Student: The target is Cmr5, a CRISPR type III-B/RAMP module-associated protein from Acidilobus: MSYEVLGGIIDVLISHINSLERSEKRIKDTESPSAIASIMLYKSWKASLLKITAKAKETYEEAKRGNKLAASIDSCALADMVNNVLISSNPEDPVFMELRPVLTYLKDIALASCSPDLQPTIQP

The starting nanobody, numbered sequentially, is: QLQLVESGGGLVQAGGSLRLSCTASGSTSEMGWFRQGPGKEREFVAYILLYSGKTYYADSVKGRFTISRDNAKNTLYLQMNSLKSEDTAVYYCAAYSVTSATSRVWGKGTRVTVSS

Tutor: All structures here, and all verdicts on whether binding rises, falls or holds, are computed rather than measured.

Student: What does Glu30→Gln/Tyr51→Asp do in the binder?

Tutor: It is predicted to be deleterious. In the parent, Glu30 forms a salt bridge with target Lys55, and Tyr51 lies against target Asp80, Met81 and Asn84. The variant cannot be placed reliably, but losing a charge pair or putting an acid beside Asp80 could each hurt.

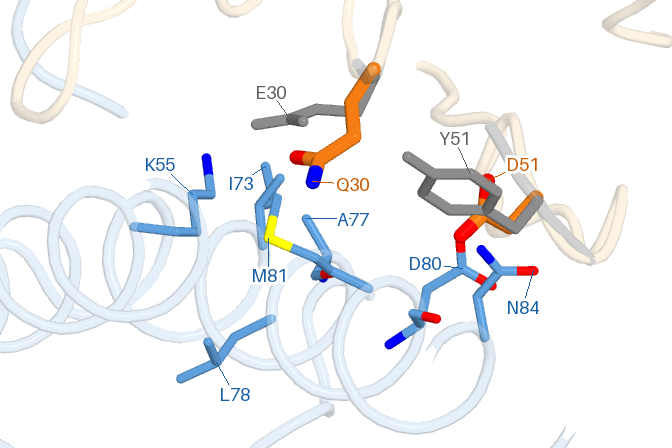
Glu30→Gln/Tyr51→Asp is overlaid on the parent's pose, with old side chains gray, new ones orange, and target residues, including Lys55 and Asp80, blue. In every panel, a dashed line is a polar contact in that particular model; only those that persist from model to model count as bonds in the text.

Student: And Tyr51→Phe?

Tutor: That is predicted to be neutral, and the parent stays. Phenylalanine keeps the ring in this CDR2 position, which suggests the hydroxyl is dispensable, though the variant's pose is uncertain.

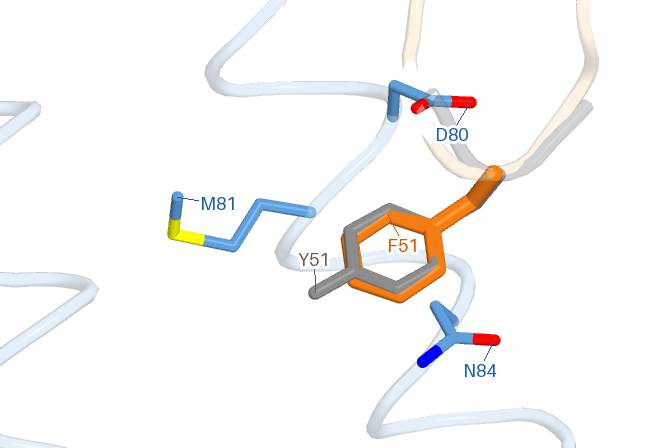
Tyr51→Phe is shown with target Asp80, Met81 and Asn84.

Student: What about Tyr51→Asn/Ala101→Val?

Tutor: Predicted binding is weaker. Asparagine removes the ring, while valine enlarges a CDR3 residue that only grazes target Ala54. Without a dependable structure, the blame cannot be divided.

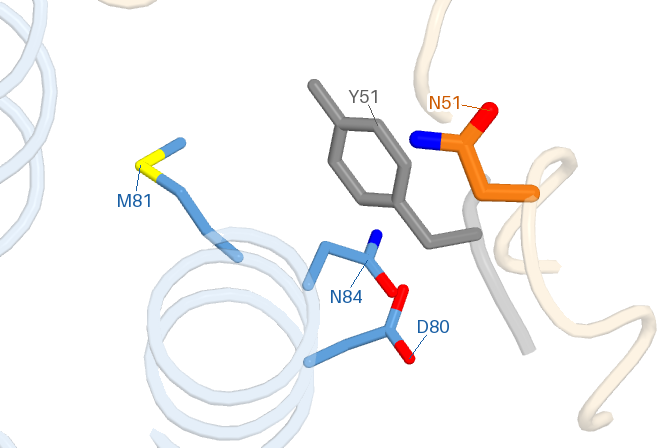
Tyr51→Asn appears beside target Asp80, Met81 and Asn84.

Student: How does Tyr51→Ser fare?

Tutor: It is predicted to bind more weakly. Its contacts are unresolved, but serine is probably too small to cover the helix surface around target Met81.

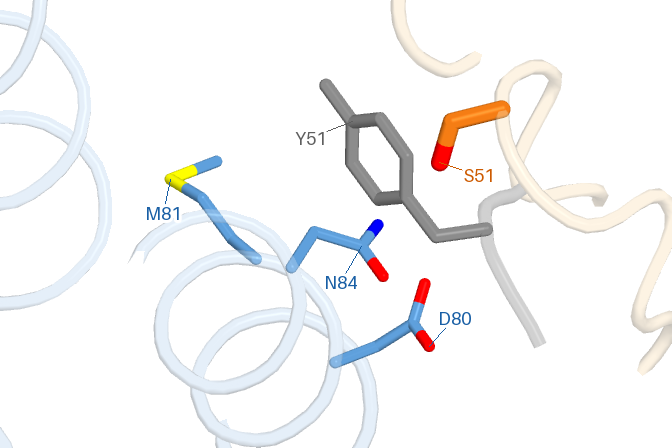
Tyr51→Ser is drawn with target Asp80, Met81 and Asn84.

Student: And Tyr51→Asp alone?

Tutor: This is predicted to be deleterious, with no clear pose. Repulsion from target Asp80 may contribute, but loss of the ring better fits the series, since uncharged serine also suffers and only phenylalanine is tolerated.

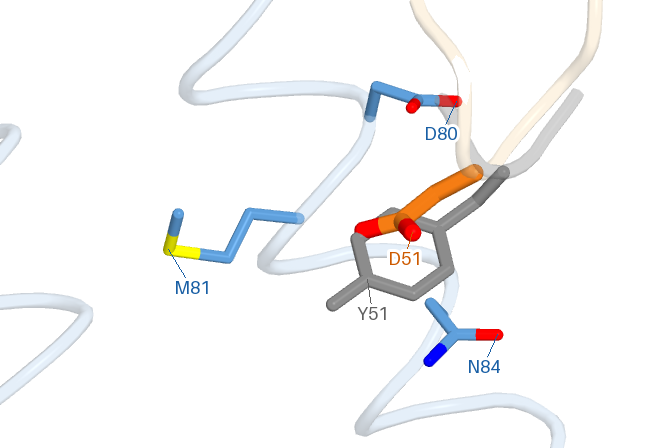
Tyr51→Asp is overlaid on the parent's pose near target Asp80, Met81 and Asn84.

Student: What happens with Leu50→Gly/Tyr56→Trp?

Tutor: Predicted binding weakens. The parent's Leu50 merely brushes target Asp80, whereas Tyr56 rests on target Cys76, Cys114 and Pro116. Glycine might loosen CDR2, or tryptophan might crowd that patch; the new arrangement is unclear.

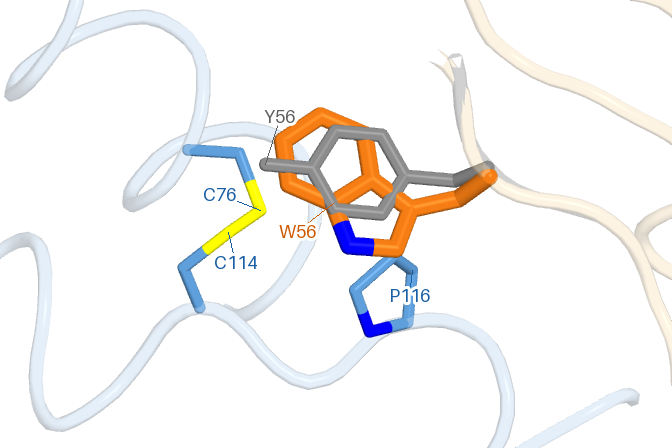
Tyr56→Trp is overlaid on the parent's pose by target Cys76, Cys114 and Pro116.

Student: And Leu49→Asn/Tyr96→Pro?

Tutor: The pair is predicted to be deleterious. In the parent, Leu49 sits against target Cys76 and Asp80, while Tyr96 in CDR3 contacts target Glu58 and hydrogen-bonds to Asp74. No trustworthy pose emerges, but asparagine gives up hydrophobic surface and proline could distort the loop.

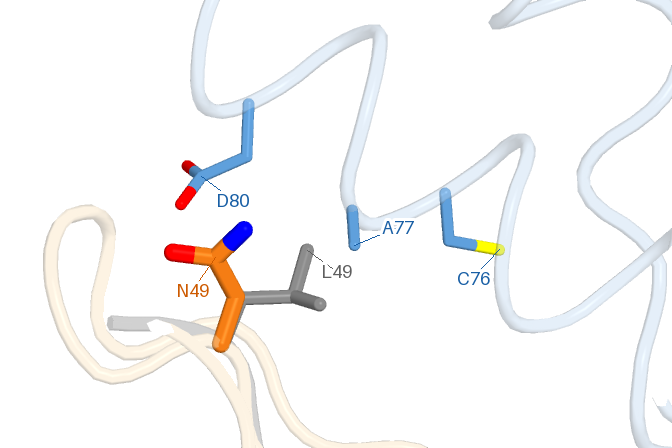
Leu49→Asn is overlaid on the parent's pose by target Cys76, Ala77 and Asp80.

Student: What about Thr55→Ile/Val98→Ala?

Tutor: This variant is predicted to bind more tightly and becomes the parent. Neither old residue has a steady target contact. Now Ile55 makes a backbone-to-backbone hydrogen bond with target Thr121 and leans on Gln123, while Ala98 has a backbone hydrogen bond to target Lys51.

The pose shifts too. Binder Tyr56, Tyr96 and Ala101 gain contact with target Leu118, Lys55 and Leu50, respectively. Binder Phe34 leaves target Ile73 and Ile122, and binder Glu30 leaves target Ala77. The gain may come from this reseating, and neither mutation can be credited alone.

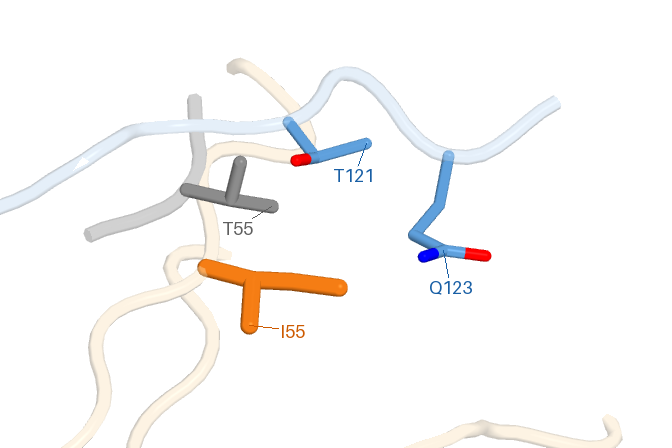
Thr55→Ile is shown with target Thr121 and Gln123.

Student: How does Tyr47→Asn/Lys54→His compare?

Tutor: Predicted binding is far weaker. The parent's Tyr47 meets target Ile73, and its Lys54 meets target Pro120. Both partners are nonpolar, so shorter polar replacements may cover them poorly, although the variant's placement is uncertain.

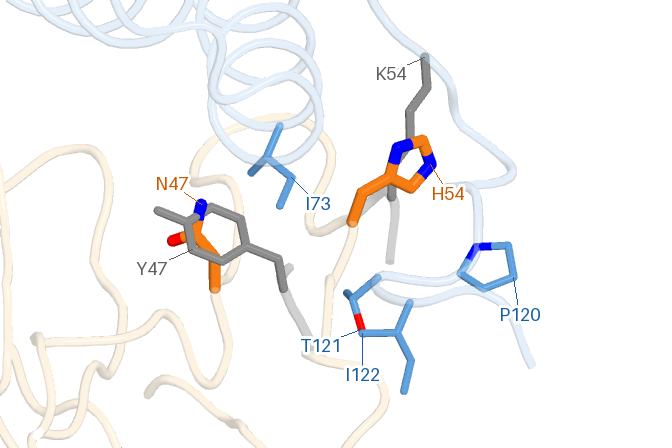
Tyr47→Asn/Lys54→His appears with target Ile73, Pro120, Thr121 and Ile122.

Student: And Leu49→Arg?

Tutor: It is predicted to be strongly deleterious. Leu49 fits against target Cys76, Ala77 and Asp80. Arginine could in principle pair with Asp80, but no reliable pose supports that. The spot seems to prefer a compact hydrophobic side chain.

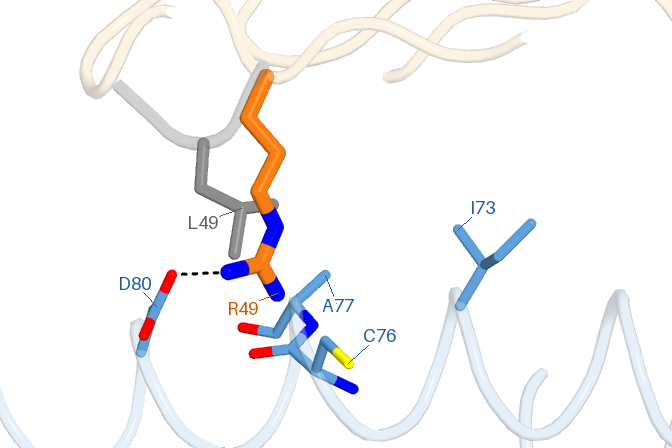
Leu49→Arg is drawn with target Ile73, Cys76, Ala77 and Asp80.

Student: What does Lys54→Phe do?

Tutor: The variant is predicted to bind more weakly. Aromatic rings often stack well on proline, so the parent's contact with target Pro120 does not explain this, and the new contacts are unknown.

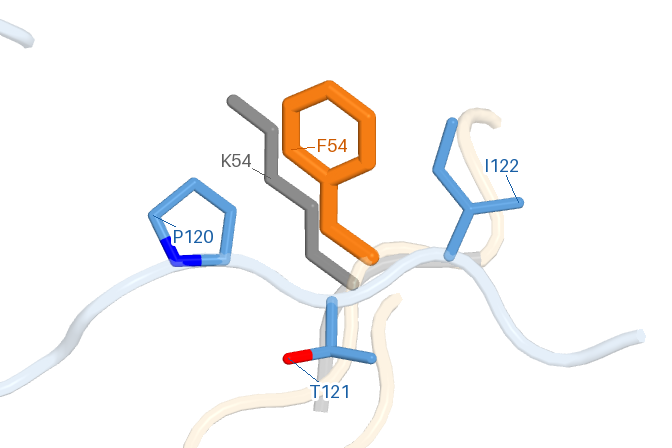
Lys54→Phe is shown near target Pro120, Thr121 and Ile122.

Student: And Tyr96→Thr?

Tutor: Predicted binding is much stronger, and this becomes the parent. Tyr96 lies against target Lys55 and hydrogen-bonds to Glu58; threonine hydrogen-bonds to Lys55 instead. Backbone hydrogen bonds also form between binder Arg104 and target Glu58, and between binder Tyr51 and target Asp80. A smaller polar residue plausibly lets the binder settle better against the helices.

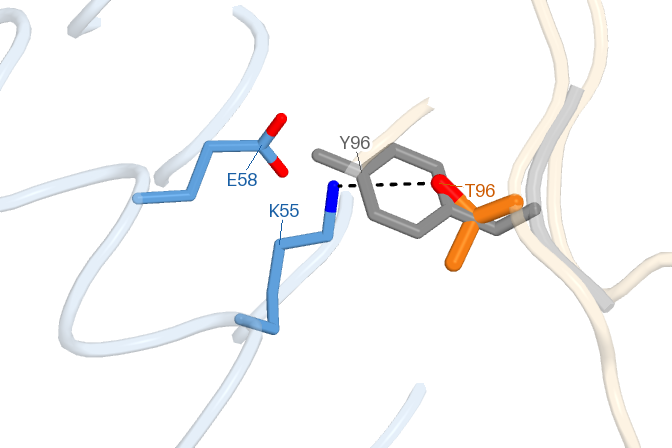
Tyr96→Thr appears with target Lys55 and Glu58.

Student: What about Ser29→Leu?

Tutor: It is predicted to be strongly deleterious. Ser29 in CDR1 hardly reaches target Met81, whereas leucine rests against it. Binder Glu30 regains target Ala77, but binder Ala101 loses target Leu50. These contacts do not account for so large a drop.

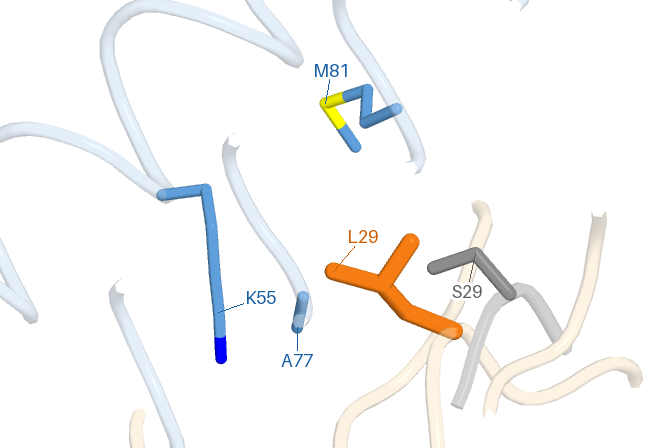
Ser29→Leu is drawn with target Lys55, Ala77 and Met81.

Student: How does Lys54→Met/Arg104→Val fare?

Tutor: It is predicted to bind far more weakly. Although near the positive target Lys55, the parent's Arg104 forms salt bridges with target Glu58 and Asp74, which valine cannot do. That is a likely cost, but the pose is unresolved, and methionine may also alter the contact with target Pro120.

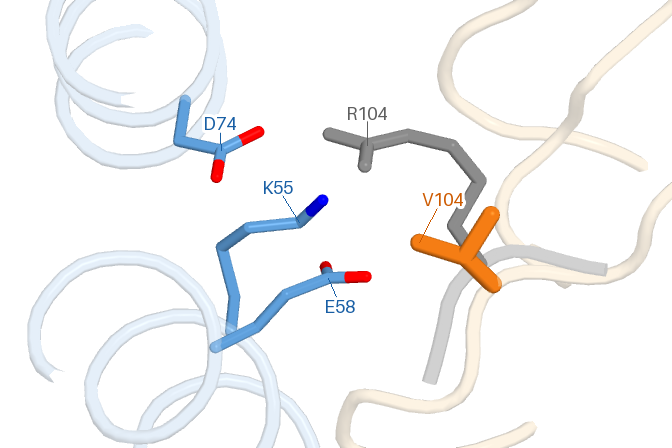
Arg104→Val is overlaid on the parent's pose by target Lys55, Glu58 and Asp74.

Student: And Ser29→Arg/Arg104→Asn?

Tutor: Again, predicted binding is much weaker, and no dependable structure results. Asparagine is polar but lacks the charge and reach to bridge the two target acids. A bulky residue at binder position 29 could also hurt, as leucine does.

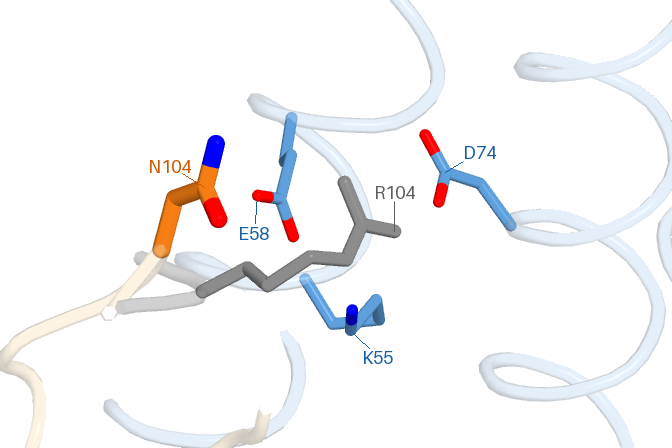
Arg104→Asn is overlaid on the parent's pose by target Lys55, Glu58 and Asp74.

Student: What happens with Glu30→Gly/Ile55→Thr?

Tutor: The pair is predicted to be strongly deleterious. Neither new residue holds a steady contact, so the salt bridge to target Lys55 and the links to Thr121 and Gln123 disappear. The pose shifts: binder Thr96 gains a hydrogen bond to target Glu58, but Ala98 loses target Lys51, and Ala101 loses target Leu50 and Lys51. Either mutation could be responsible.

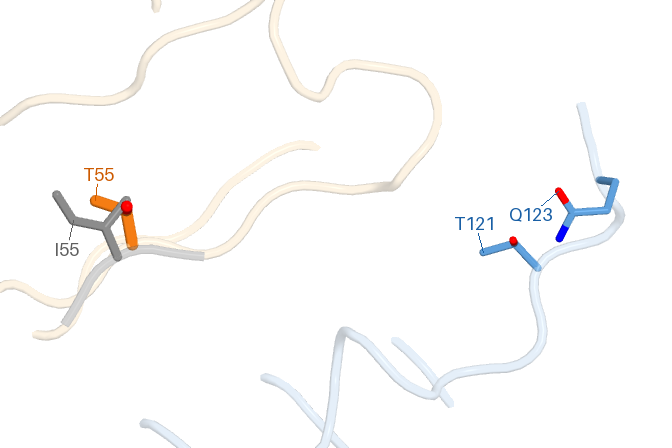
Ile55→Thr is shown with target Thr121 and Gln123.

Student: And Glu30→Asp/Tyr56→Val?

Tutor: Predicted binding is far weaker. Aspartate keeps the charge but may fall short of target Lys55, and valine probably cannot span target Cys76, Cys114, Leu118 and Pro120 as Tyr56 does. The pose is too uncertain to confirm either idea.

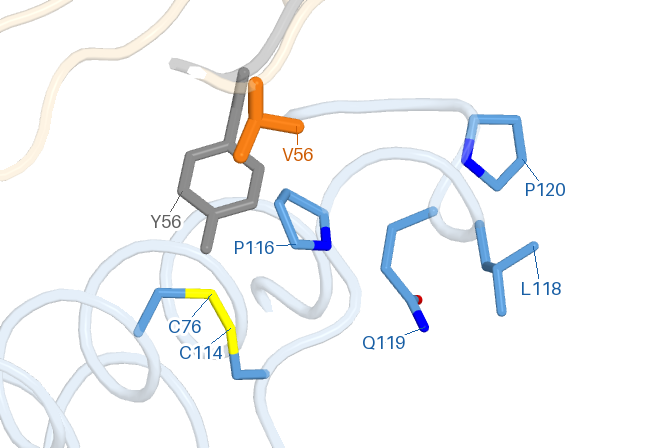
Tyr56→Val appears with target residues including Cys76, Cys114, Leu118 and Pro120.

Student: Which design comes out best overall?

Tutor: The one carrying Thr55→Ile/Tyr96→Thr/Val98→Ala. It is predicted to bind much more tightly than the start, with moderate confidence in the modelled interface. Its sequence is: QLQLVESGGGLVQAGGSLRLSCTASGSTSEMGWFRQGPGKEREFVAYILLYSGKIYYADSVKGRFTISRDNAKNTLYLQMNSLKSEDTAVYYCAATSATSATSRVWGKGTRVTVSS

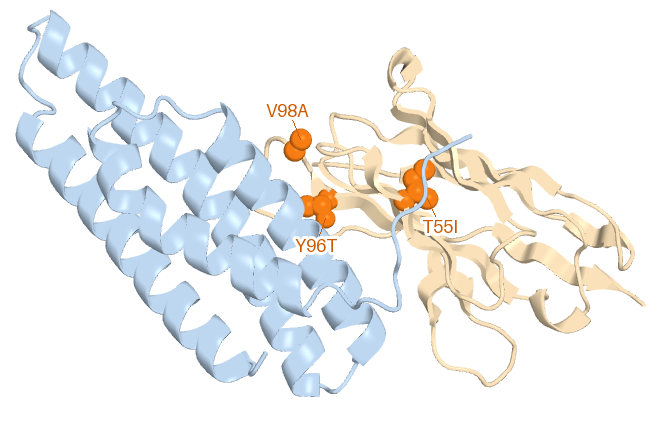
The final complex shows the target in pale blue and the binder in pale orange, with the side chains from Thr55→Ile/Tyr96→Thr/Val98→Ala as orange spheres.

Student: So what does this target want from a binder?

Tutor: The predictions favor hydrophobic cover along the target helix from Leu69 to Asn84, supplied by binder Phe44, Tyr47, Leu49 and an aromatic ring at 51, with Ser52 hydrogen-bonding to target Asp80. Against the target's C-terminal loop, they favor keeping binder Lys54, Ile55 and Tyr56.

At the charged patch, they favor binder Arg104 for target Glu58 and Asp74, and binder Glu30 and a small polar Thr96 for target Lys55. Small alanines at binder positions 98 and 101 sit by target Lys51.

The clearest things to avoid in the binder, because single mutations isolate them, are small polar residues at 51, arginine at 49, phenylalanine at 54, leucine at 29 and tyrosine at 96. The other preferences rest on paired mutations or modelled contacts alone, so they are less certain.